# Side-chain changes in a minibinder against an AP-2 domain protein

The target is a transcription factor AP-2 C-terminal domain-containing protein from Tetrapoda.

Target sequence: MGEALHLARDFGYTCETEFPAKAVGEHLARQHMEQKEQTARKKMILATKQICKEFQDLLSQDRSPLGSSRPTPILDLDIQRHLTHFSLITHGFGTPAICAALSTFQTVLSEMLNYLEKHTTHKNGGAADSGQGHANSEKAPLRKASEAAEKEDGEERRRRGRKER

Starting minibinder: GRPLTPRAIETVRLMEEFFGFLLPLLKALKRYALRKNAGSSEERREAIVRRYERRRRALFRQHREDVALYLEIAEEEREAAEAAS

Predicted structure:
């Protein structure tokens, strides 16, 4: 195994152990807690996680040369040639470093979702609280279900992609 | 062999520049490891230093091997392109 790969793994370990993903994720989630946008925010986070996963999956199939090893490519050859060029320039550091950053970002996104779900649950329990949000908060979830009023025929309901705000 | 293409010359130059980035990174990791082990025995701290010296030598060796490998691959691609024309 090449030494530059070791360095990238050391970087990844440091990201995993030292980066404050929970604090950062909760901070980002708090910036967008308005009730009317919570569903859209969760969809955005989930969509971002999916794209990151697709990118990580692609990079996991990289078969760039390593040391004297020349593994057989499994990716489209044009893509593999570009990845190989990048890998050689970075001595094998680049792609695993990108993967480490993507993994860190995935953890942040998961923490954002955890925060939103936890605080949505608490709000359902008491966010409408003493004063008002009471009926309205509860109706808000129901209204979100009926926001696509004419599209509430579950089956006709288009994926959220068509809805703008 | 025959002279390197401009693309090969530029690629090797980029490899040298990135290698120059990797050396300070390894040094920083060594300092971090020693800091985390400030309370450790002298024998343990000396073992850490020796481990990072081995890693440094391995990094220089890797750079030389990677440059040789790139030049080998670049020549193979050049020959294949000439055969296809």
């Amino acid at each position: 195994m090449g030494e530059a790969l070791h360095l990238a793994r050391d970087f990844g370990y440091t990201c995993e152990t030292e980066f404050p993903a929970k604090a950062v994720g909760e901070h980002l989630a708090r910036q967008h807690m308005e009730q009317k946008e919570q569903t859209a925010r969760k969809k955005m986070i989930l969509a971002t996680k999916q794209i990151c996963k697709e990118f990580q999956d692609l990079l996991s199939q990289d078969r760039s040369p390593l040391g004297s090893s020349r593994p057989t490519p499994i990716l489209d050859l044009d893509i593999q040639r570009h990845l190989t060029h990048f890998s050689l320039i970075t001595h094998g550091f680049g792609t695993p470093a990108i993967c480490a950053a993507l993994s860190t970002f995935q953890t942040v996104l998961s923490e954002m979702l955890n925060y939103l779900e936890k605080h949505t649950t608490h709000k359902n329990g008491g966010a409408a609280d003493s004063g008002q949000g009471h009926a309205n908060s509860e109706k808000a979830p129901l209204r979100k279900a009926s926001e696509a009023a004419e599209k509430e025929d579950g089956e006709e309901r288009r994926r959220r992609g068509r809805k703008e705000r | 062999g025959r002279p390197l293409t401009p693309r090969a010359i530029e690629t090797v130059r980029l490899m040298e520049e990135f290698f120059g980035f990797l050396l300070p990174l390894l040094k920083a990791l060594k300092r971090y490891a020693l800091r985390k082990n400030a309370g450790s025995s002298e024998e343990r701290r000396e073992a850490i230093v020796r481990r990072y010296e081995r890693r440094r030598r391995a990094l220089f060796r890797q750079h030389r091997e990677d440059v040789a490998l790139y030049l080998e691959i670049a020549e193979e691609e050049r020959e294949a392109a000439e055969a296809a024309s």

All structures and binding effects described here come from computation, and none has been measured.

## Round 1: L22I + R55F

Binder Leu22, on helix 1, rests against target Leu7, His91 and Phe93. Binder Arg55, on helix 2, forms salt bridges with target Glu3 and Asp10. Changing them to isoleucine and phenylalanine gives a large predicted loss, so the starting design remains the running best.

The variant cannot be placed reliably on the target. Lost charge pairing or a poorly fitting branched side chain could each be responsible.

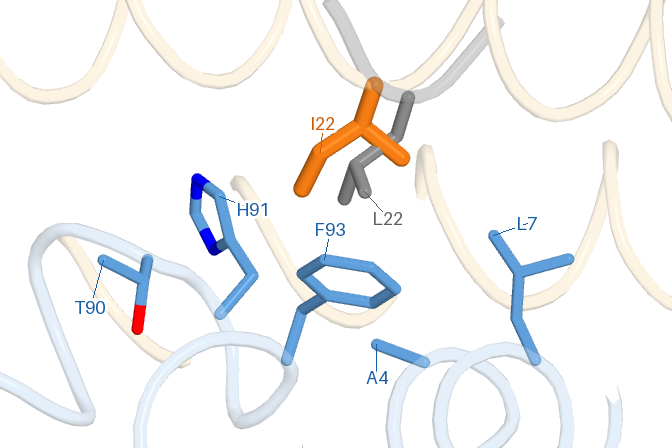
Binder change L22I, with the old side chain gray, the new one orange, and target Ala4, Leu7, Thr90, His91 and Phe93 blue. Throughout, dashed lines are the polar contacts of just the one model drawn; some don't hold up in repeat predictions, and the text doesn't count them.

## Round 2: D66T

Binder Asp66, on helix 2, touches and hydrogen-bonds to target His91. Threonine here brings a large predicted gain and joins the running best.

Thr66 packs against target Leu88 and His91, although the hydrogen bonds to His91 from this position and from the binder's Met15 backbone contact disappear. A small, uncharged side chain probably costs less to bury beside a leucine than a carboxylate does.

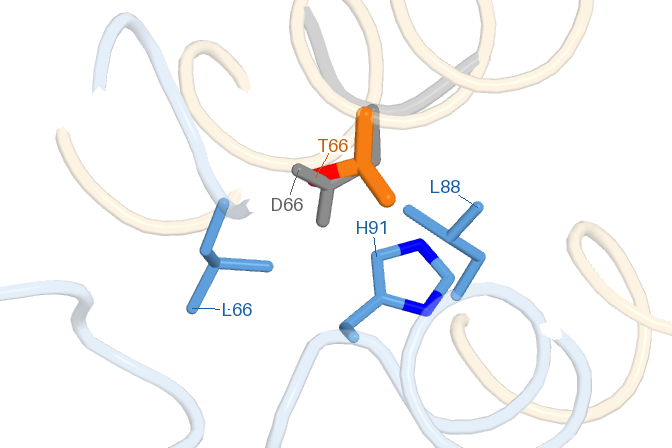
D66T beside target Leu66, Leu88 and His91, with the old binder superposed on the new pose.

## Round 3: R55M

Binder Arg55 now lies along target Glu3 and His6 while pairing with Glu3 and Asp10. Methionine in its place is expected to reduce affinity sharply, and arginine stays.

No dependable binding mode emerges. Methionine is also long and flexible, so the likely missing ingredient is the positive charge facing the target's acids.

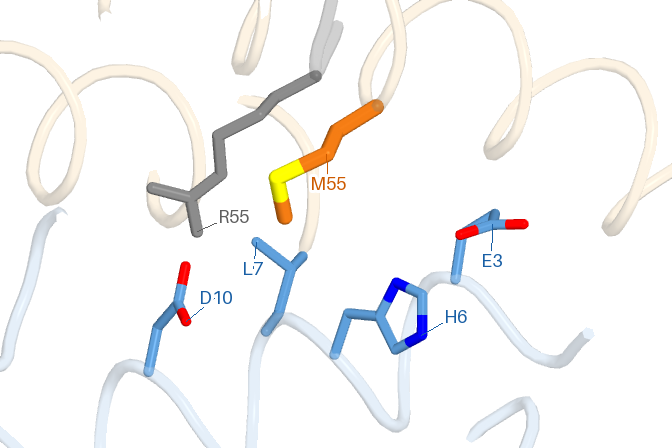
R55M with target Glu3, His6, Leu7 and Asp10.

## Round 4: R44K

Binder Arg44, on helix 2, has no persistent contact with the target. Lysine performs about the same in silico and is not adopted.

The binder shifts, and Lys44 forms a salt bridge with target Glu156, but that pairing brings no evident benefit.

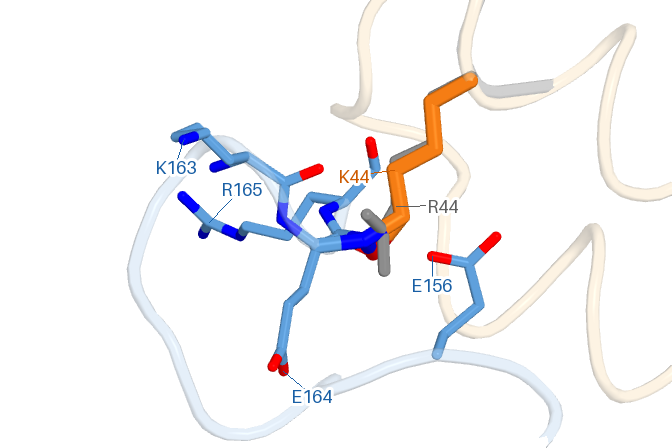
R44K with target Glu156, Lys163, Glu164 and Arg165, the old binder superposed on the new pose.

## Round 5: F19D + A58N + T66I

On binder helix 1, Phe19 grazes target His91. On helix 2, Ala58 grazes target Glu3, while Thr66 sits against target Leu88 and His91. The combination underperforms badly in silico and is dropped.

Without a trustworthy model of the complex, the cause stays open. The new charge at 19 and the added bulk at 58 and 66 are all candidates.

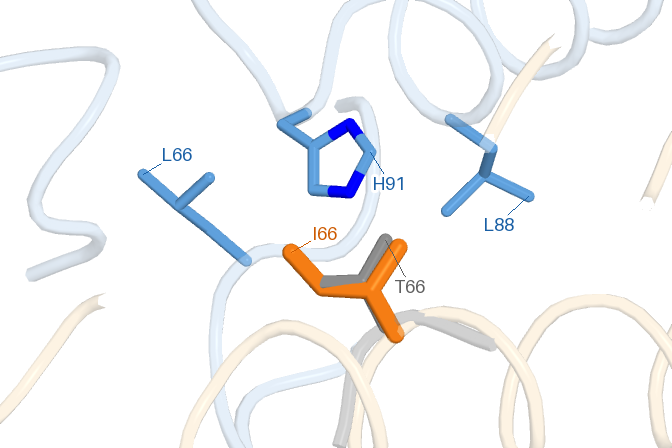
T66I near target Leu66, Leu88 and His91.

## Round 6: A33D + R44K

Neither binder Ala33, on helix 1, nor Arg44 steadily touches the target. Predicted binding is essentially unchanged, and the running best stands.

Asp33 and Lys44 likewise find no lasting partner, which probably explains the indifference. The earlier salt bridge to target Glu156 does not recur.

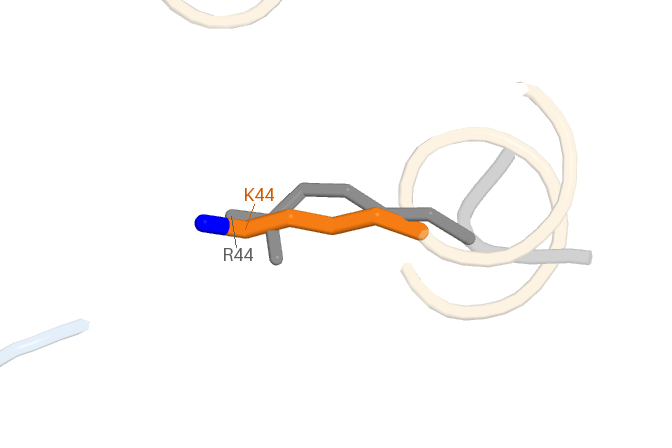
R44K, with no target residue near enough to draw.

## Round 7: R55Y + H63L

Binder Arg55 pairs with target Glu3 and Asp10, and binder His63, two turns along helix 2, hydrogen-bonds to target His91. Replacing both is expected to hurt greatly, so neither change is kept.

Tyr55 still lies against target Glu3 and His6 but makes no salt bridge, and Leu63 hardly reaches His91. The binder shifts: its Arg51 picks up target Asp10 and its Leu29 meets target Leu7 and Phe11, while its Thr11, Leu22 and Gln62 lose packing. The new contacts apparently cannot replace the original polar ones.

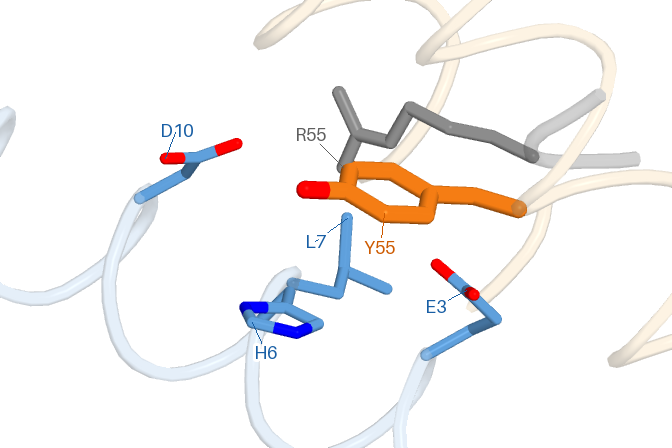
R55Y beside target Glu3, His6, Leu7 and Asp10.

## Round 8: I73Y

Binder Ile73, on helix 2, leans on Pro65 and Arg70 in a target loop. Tyrosine gives a predicted loss, and isoleucine is retained.

Tyr73 touches target Pro65, Thr84 and Leu88 but leaves Arg70. Binder Glu77 gains a salt bridge to target Arg81, while binder Glu76 loses its bridge to Arg70 and binder Thr11 loses target His85. The larger ring may disturb more than it adds.

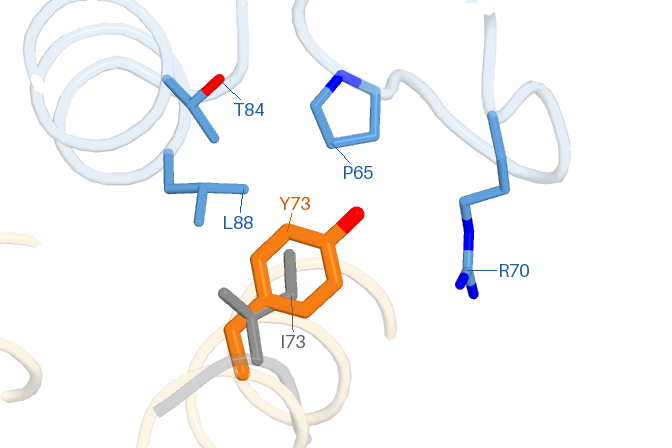
I73Y among target Pro65, Arg70, Thr84 and Leu88.

## Round 9: L22Q + R55D + L69A

Binder Leu22 contacts target Leu7, His91 and Phe93, and binder Arg55 pairs with the target's acids. Binder Leu69, on helix 2, covers target Pro65 and Leu88. The result is a large predicted loss, and the variant is discarded.

Its placement is too uncertain to read contacts from. Aspartate would probably repel target Glu3 and Asp10, and the other changes remove nonpolar surface, but their effects cannot be separated.

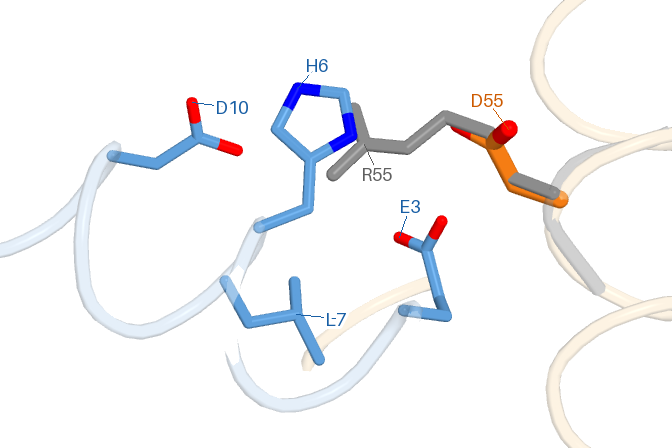
R55D with target Glu3, His6, Leu7 and Asp10, the variant superposed on the earlier design's pose.

## Round 10: F19N + L29F

Binder Phe19 only brushes target His91, and binder Leu29, further along helix 1, touches target Asp10. This pair underperforms in silico and is set aside.

Phe29 reaches target Leu7 and Phe11 as well as Asp10, and Asn19 still skims His91. However, the binder moves, losing packing on target His85 and Ile89 and the hydrogen bond from its Gln62 to the target His91 backbone. Those losses may outweigh the ring's wider contact.

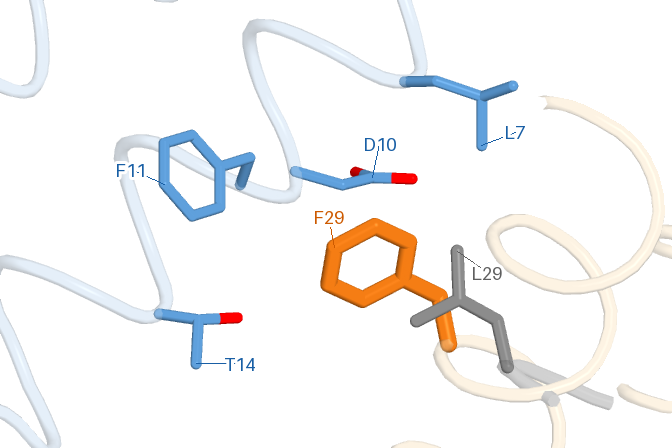
L29F with target Leu7, Asp10, Phe11 and Thr14.

## Round 11: L25Y + L69P + E72D

Binder Leu25, on helix 1, sits against target Leu7 and Phe93. On helix 2, Leu69 meets target Pro65 and Leu88, and Glu72 pairs with target Arg70. Together the changes are expected to reduce affinity severely, and none goes forward.

No convincing complex is predicted. Proline within a helix is an obvious suspect, though the bulkier tyrosine and shorter aspartate could also contribute.

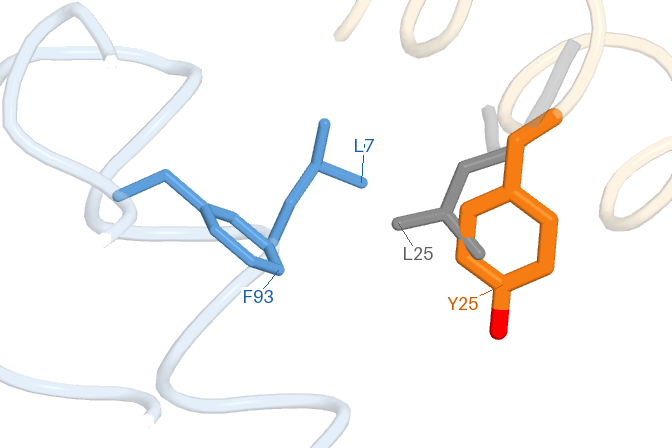
L25Y near target Leu7 and Phe93, with the variant superposed on the earlier design's pose.

## Round 12: E16R + L29F + R44K

Binder Glu16, on helix 1, and Arg44 lack stable target contacts, while binder Leu29 touches target Asp10. This variant outperforms the running best in silico, and all three changes carry forward.

Phe29 again spreads over target Leu7, Asp10 and Phe11, now with the remaining interface intact. Arg16 and Lys44 make no lasting contact. The ring is the likeliest source of the gain, but it is not tested alone, and the charge reversal at 16 could matter. The contrast with round 10 casts some suspicion on F19N.

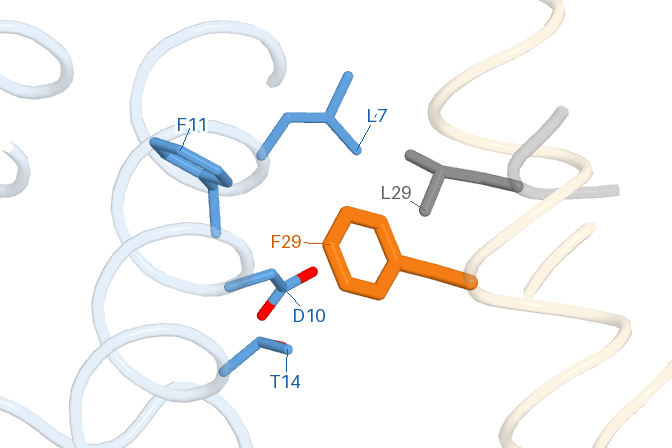
L29F beside target Leu7, Asp10, Phe11 and Thr14.

## Round 13: F29W

Binder Phe29 lies across target Leu7, Asp10 and Phe11. Enlarging it to tryptophan produces a large predicted loss, so phenylalanine stays.

Trp29 keeps only a glancing contact with Asp10. The indole seems unable to settle where the smaller ring fits.

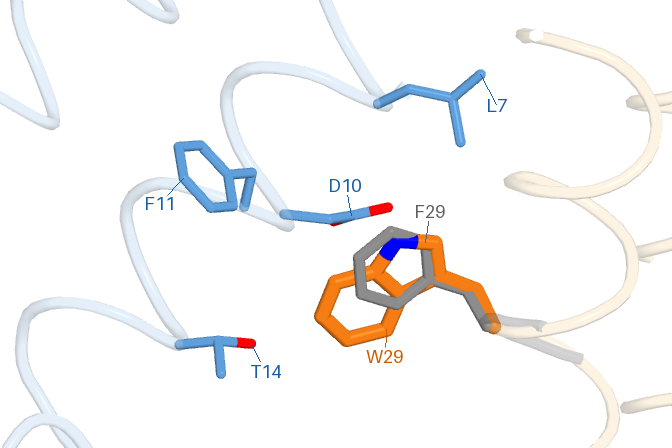
F29W with target Leu7, Asp10, Phe11 and Thr14, the old binder superposed on the new pose.

## Round 14: R64Q

Binder Arg64, on helix 2, has no regular partner on the target. Glutamine is predicted to make little difference, leaving the running best as it is.

Although the binder shifts, Gln64 also stays unengaged, which suggests a position outside the working interface.

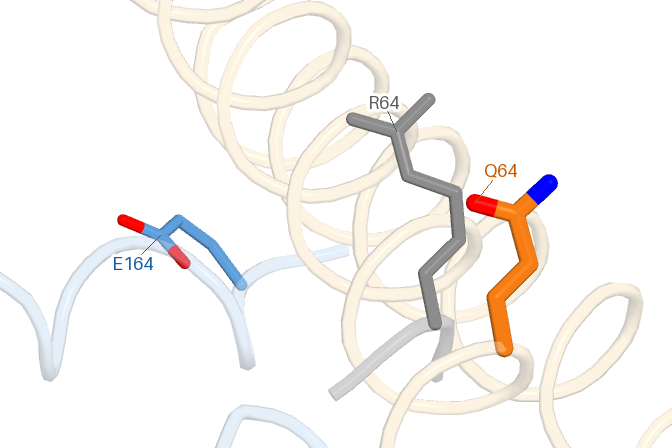
R64Q with target Glu164.

## Round 15: L22Q

Binder Leu22 nestles among target Leu7, His91 and Phe93. Glutamine is expected to hurt substantially and is rejected.

Gln22 retains only Leu7. Binder Gln62 gains packing on target Glu3 but loses hydrogen bonds to the backbone of target Ala4 and His91, and binder Thr66 parts from target Leu88. An amide probably suits this largely nonpolar site poorly, with effects that reach the binder's other helix.

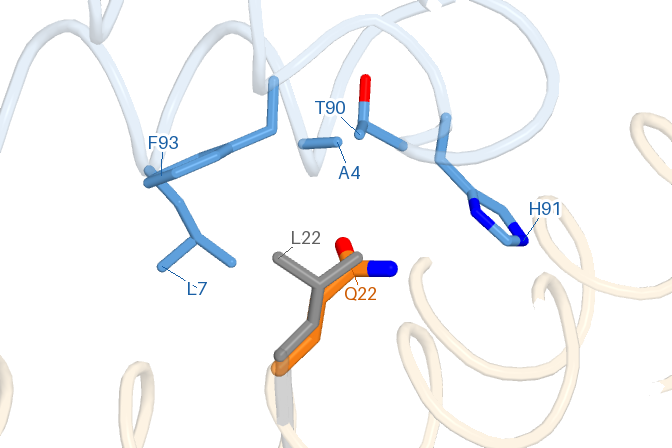
L22Q among target Ala4, Leu7, Thr90, His91 and Phe93.

## Round 16: M15Q + Y32M

On binder helix 1, Met15 rests on target Leu88 and Ile89, and Tyr32 just reaches target Glu18. The pair is expected to enhance affinity and enters the running best.

Gln15 preserves the packing and adds a hydrogen bond to the Leu88 backbone. Met32 lightly touches target Thr14, and binder Leu59 gains contact with target Leu7. An amide with a backbone partner plausibly explains the gain, although Y32M may share the credit.

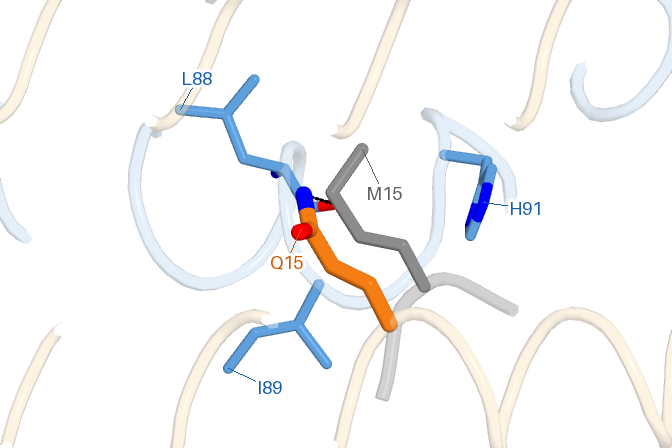
M15Q beside target Leu88, Ile89 and His91.

## Round 17: F29L + Q62M

Binder Phe29 covers target Leu7, Asp10 and Phe11. Binder Gln62, on helix 2, touches target Gly2 and hydrogen-bonds to the backbone of target Glu3, Ala4 and His91. Changing both causes a large predicted loss, and the running best holds.

Leu29 reaches only Asp10, while Met62 packs against Ala4 and His91 without the hydrogen bonds. Both the reduced packing and the missing amide probably contribute.

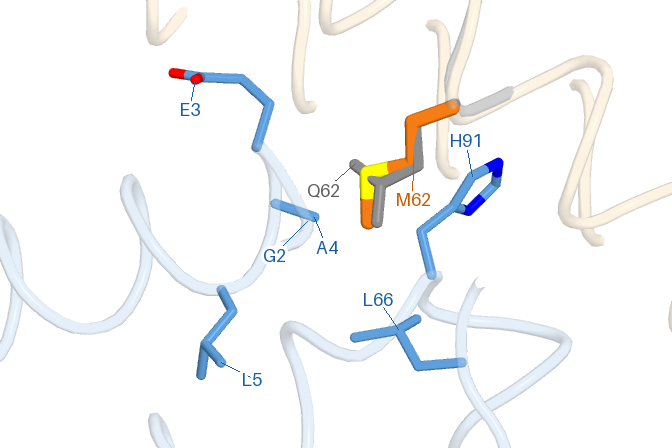
Q62M with target Gly2, Glu3, Ala4, Leu5, Leu66 and His91.

## The final design: M15Q + E16R + L29F + Y32M + R44K + D66T

The best design overall comes from round 16. It far outperforms the start in silico, and its interface is predicted with confidence.

Final sequence: GRPLTPRAIETVRLQREFFGFLLPLLKAFKRMALRKNAGSSEEKREAIVRRYERRRRALFRQHRETVALYLEIAEEEREAAEAAS

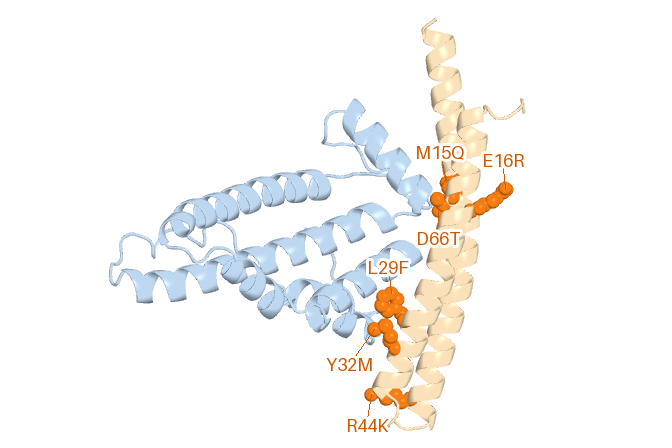
The final complex, with the target pale blue, the binder pale orange, and side chains that differ from the start as orange spheres.

## What this target wants from a binder

On binder helix 1, the predictions favor a nonpolar face. Leu14, Phe18, Phe21, Leu22, Leu25 and Leu26 together cover target Leu7, Ile89, Thr90, His91 and Phe93, though only Leu22 is tested alone. Phenylalanine at binder position 29 extends this face to target Phe11, and glutamine at 15 bonds to the target Leu88 backbone. Both arrive alongside other changes, so their individual benefit is inferred.

On helix 2, they favor arginine at 55, opposite target Glu3 and Asp10, and a small, neutral threonine at 66. Combined changes also support keeping the hydrogen bonds of binder Gln62 and His63 and the packing of Leu69. Binder Ile73 and the acidic Glu72 and Glu76 complete the interface at target Arg70.

The predictions disfavor removing the charge at binder position 55, putting polar glutamine at 22, or enlarging 29 to tryptophan or 73 to tyrosine. Proline within helix 2 is probably also best avoided. The changes tried at 33, 44 and 64, outside the main interface, leave predicted binding about where it was.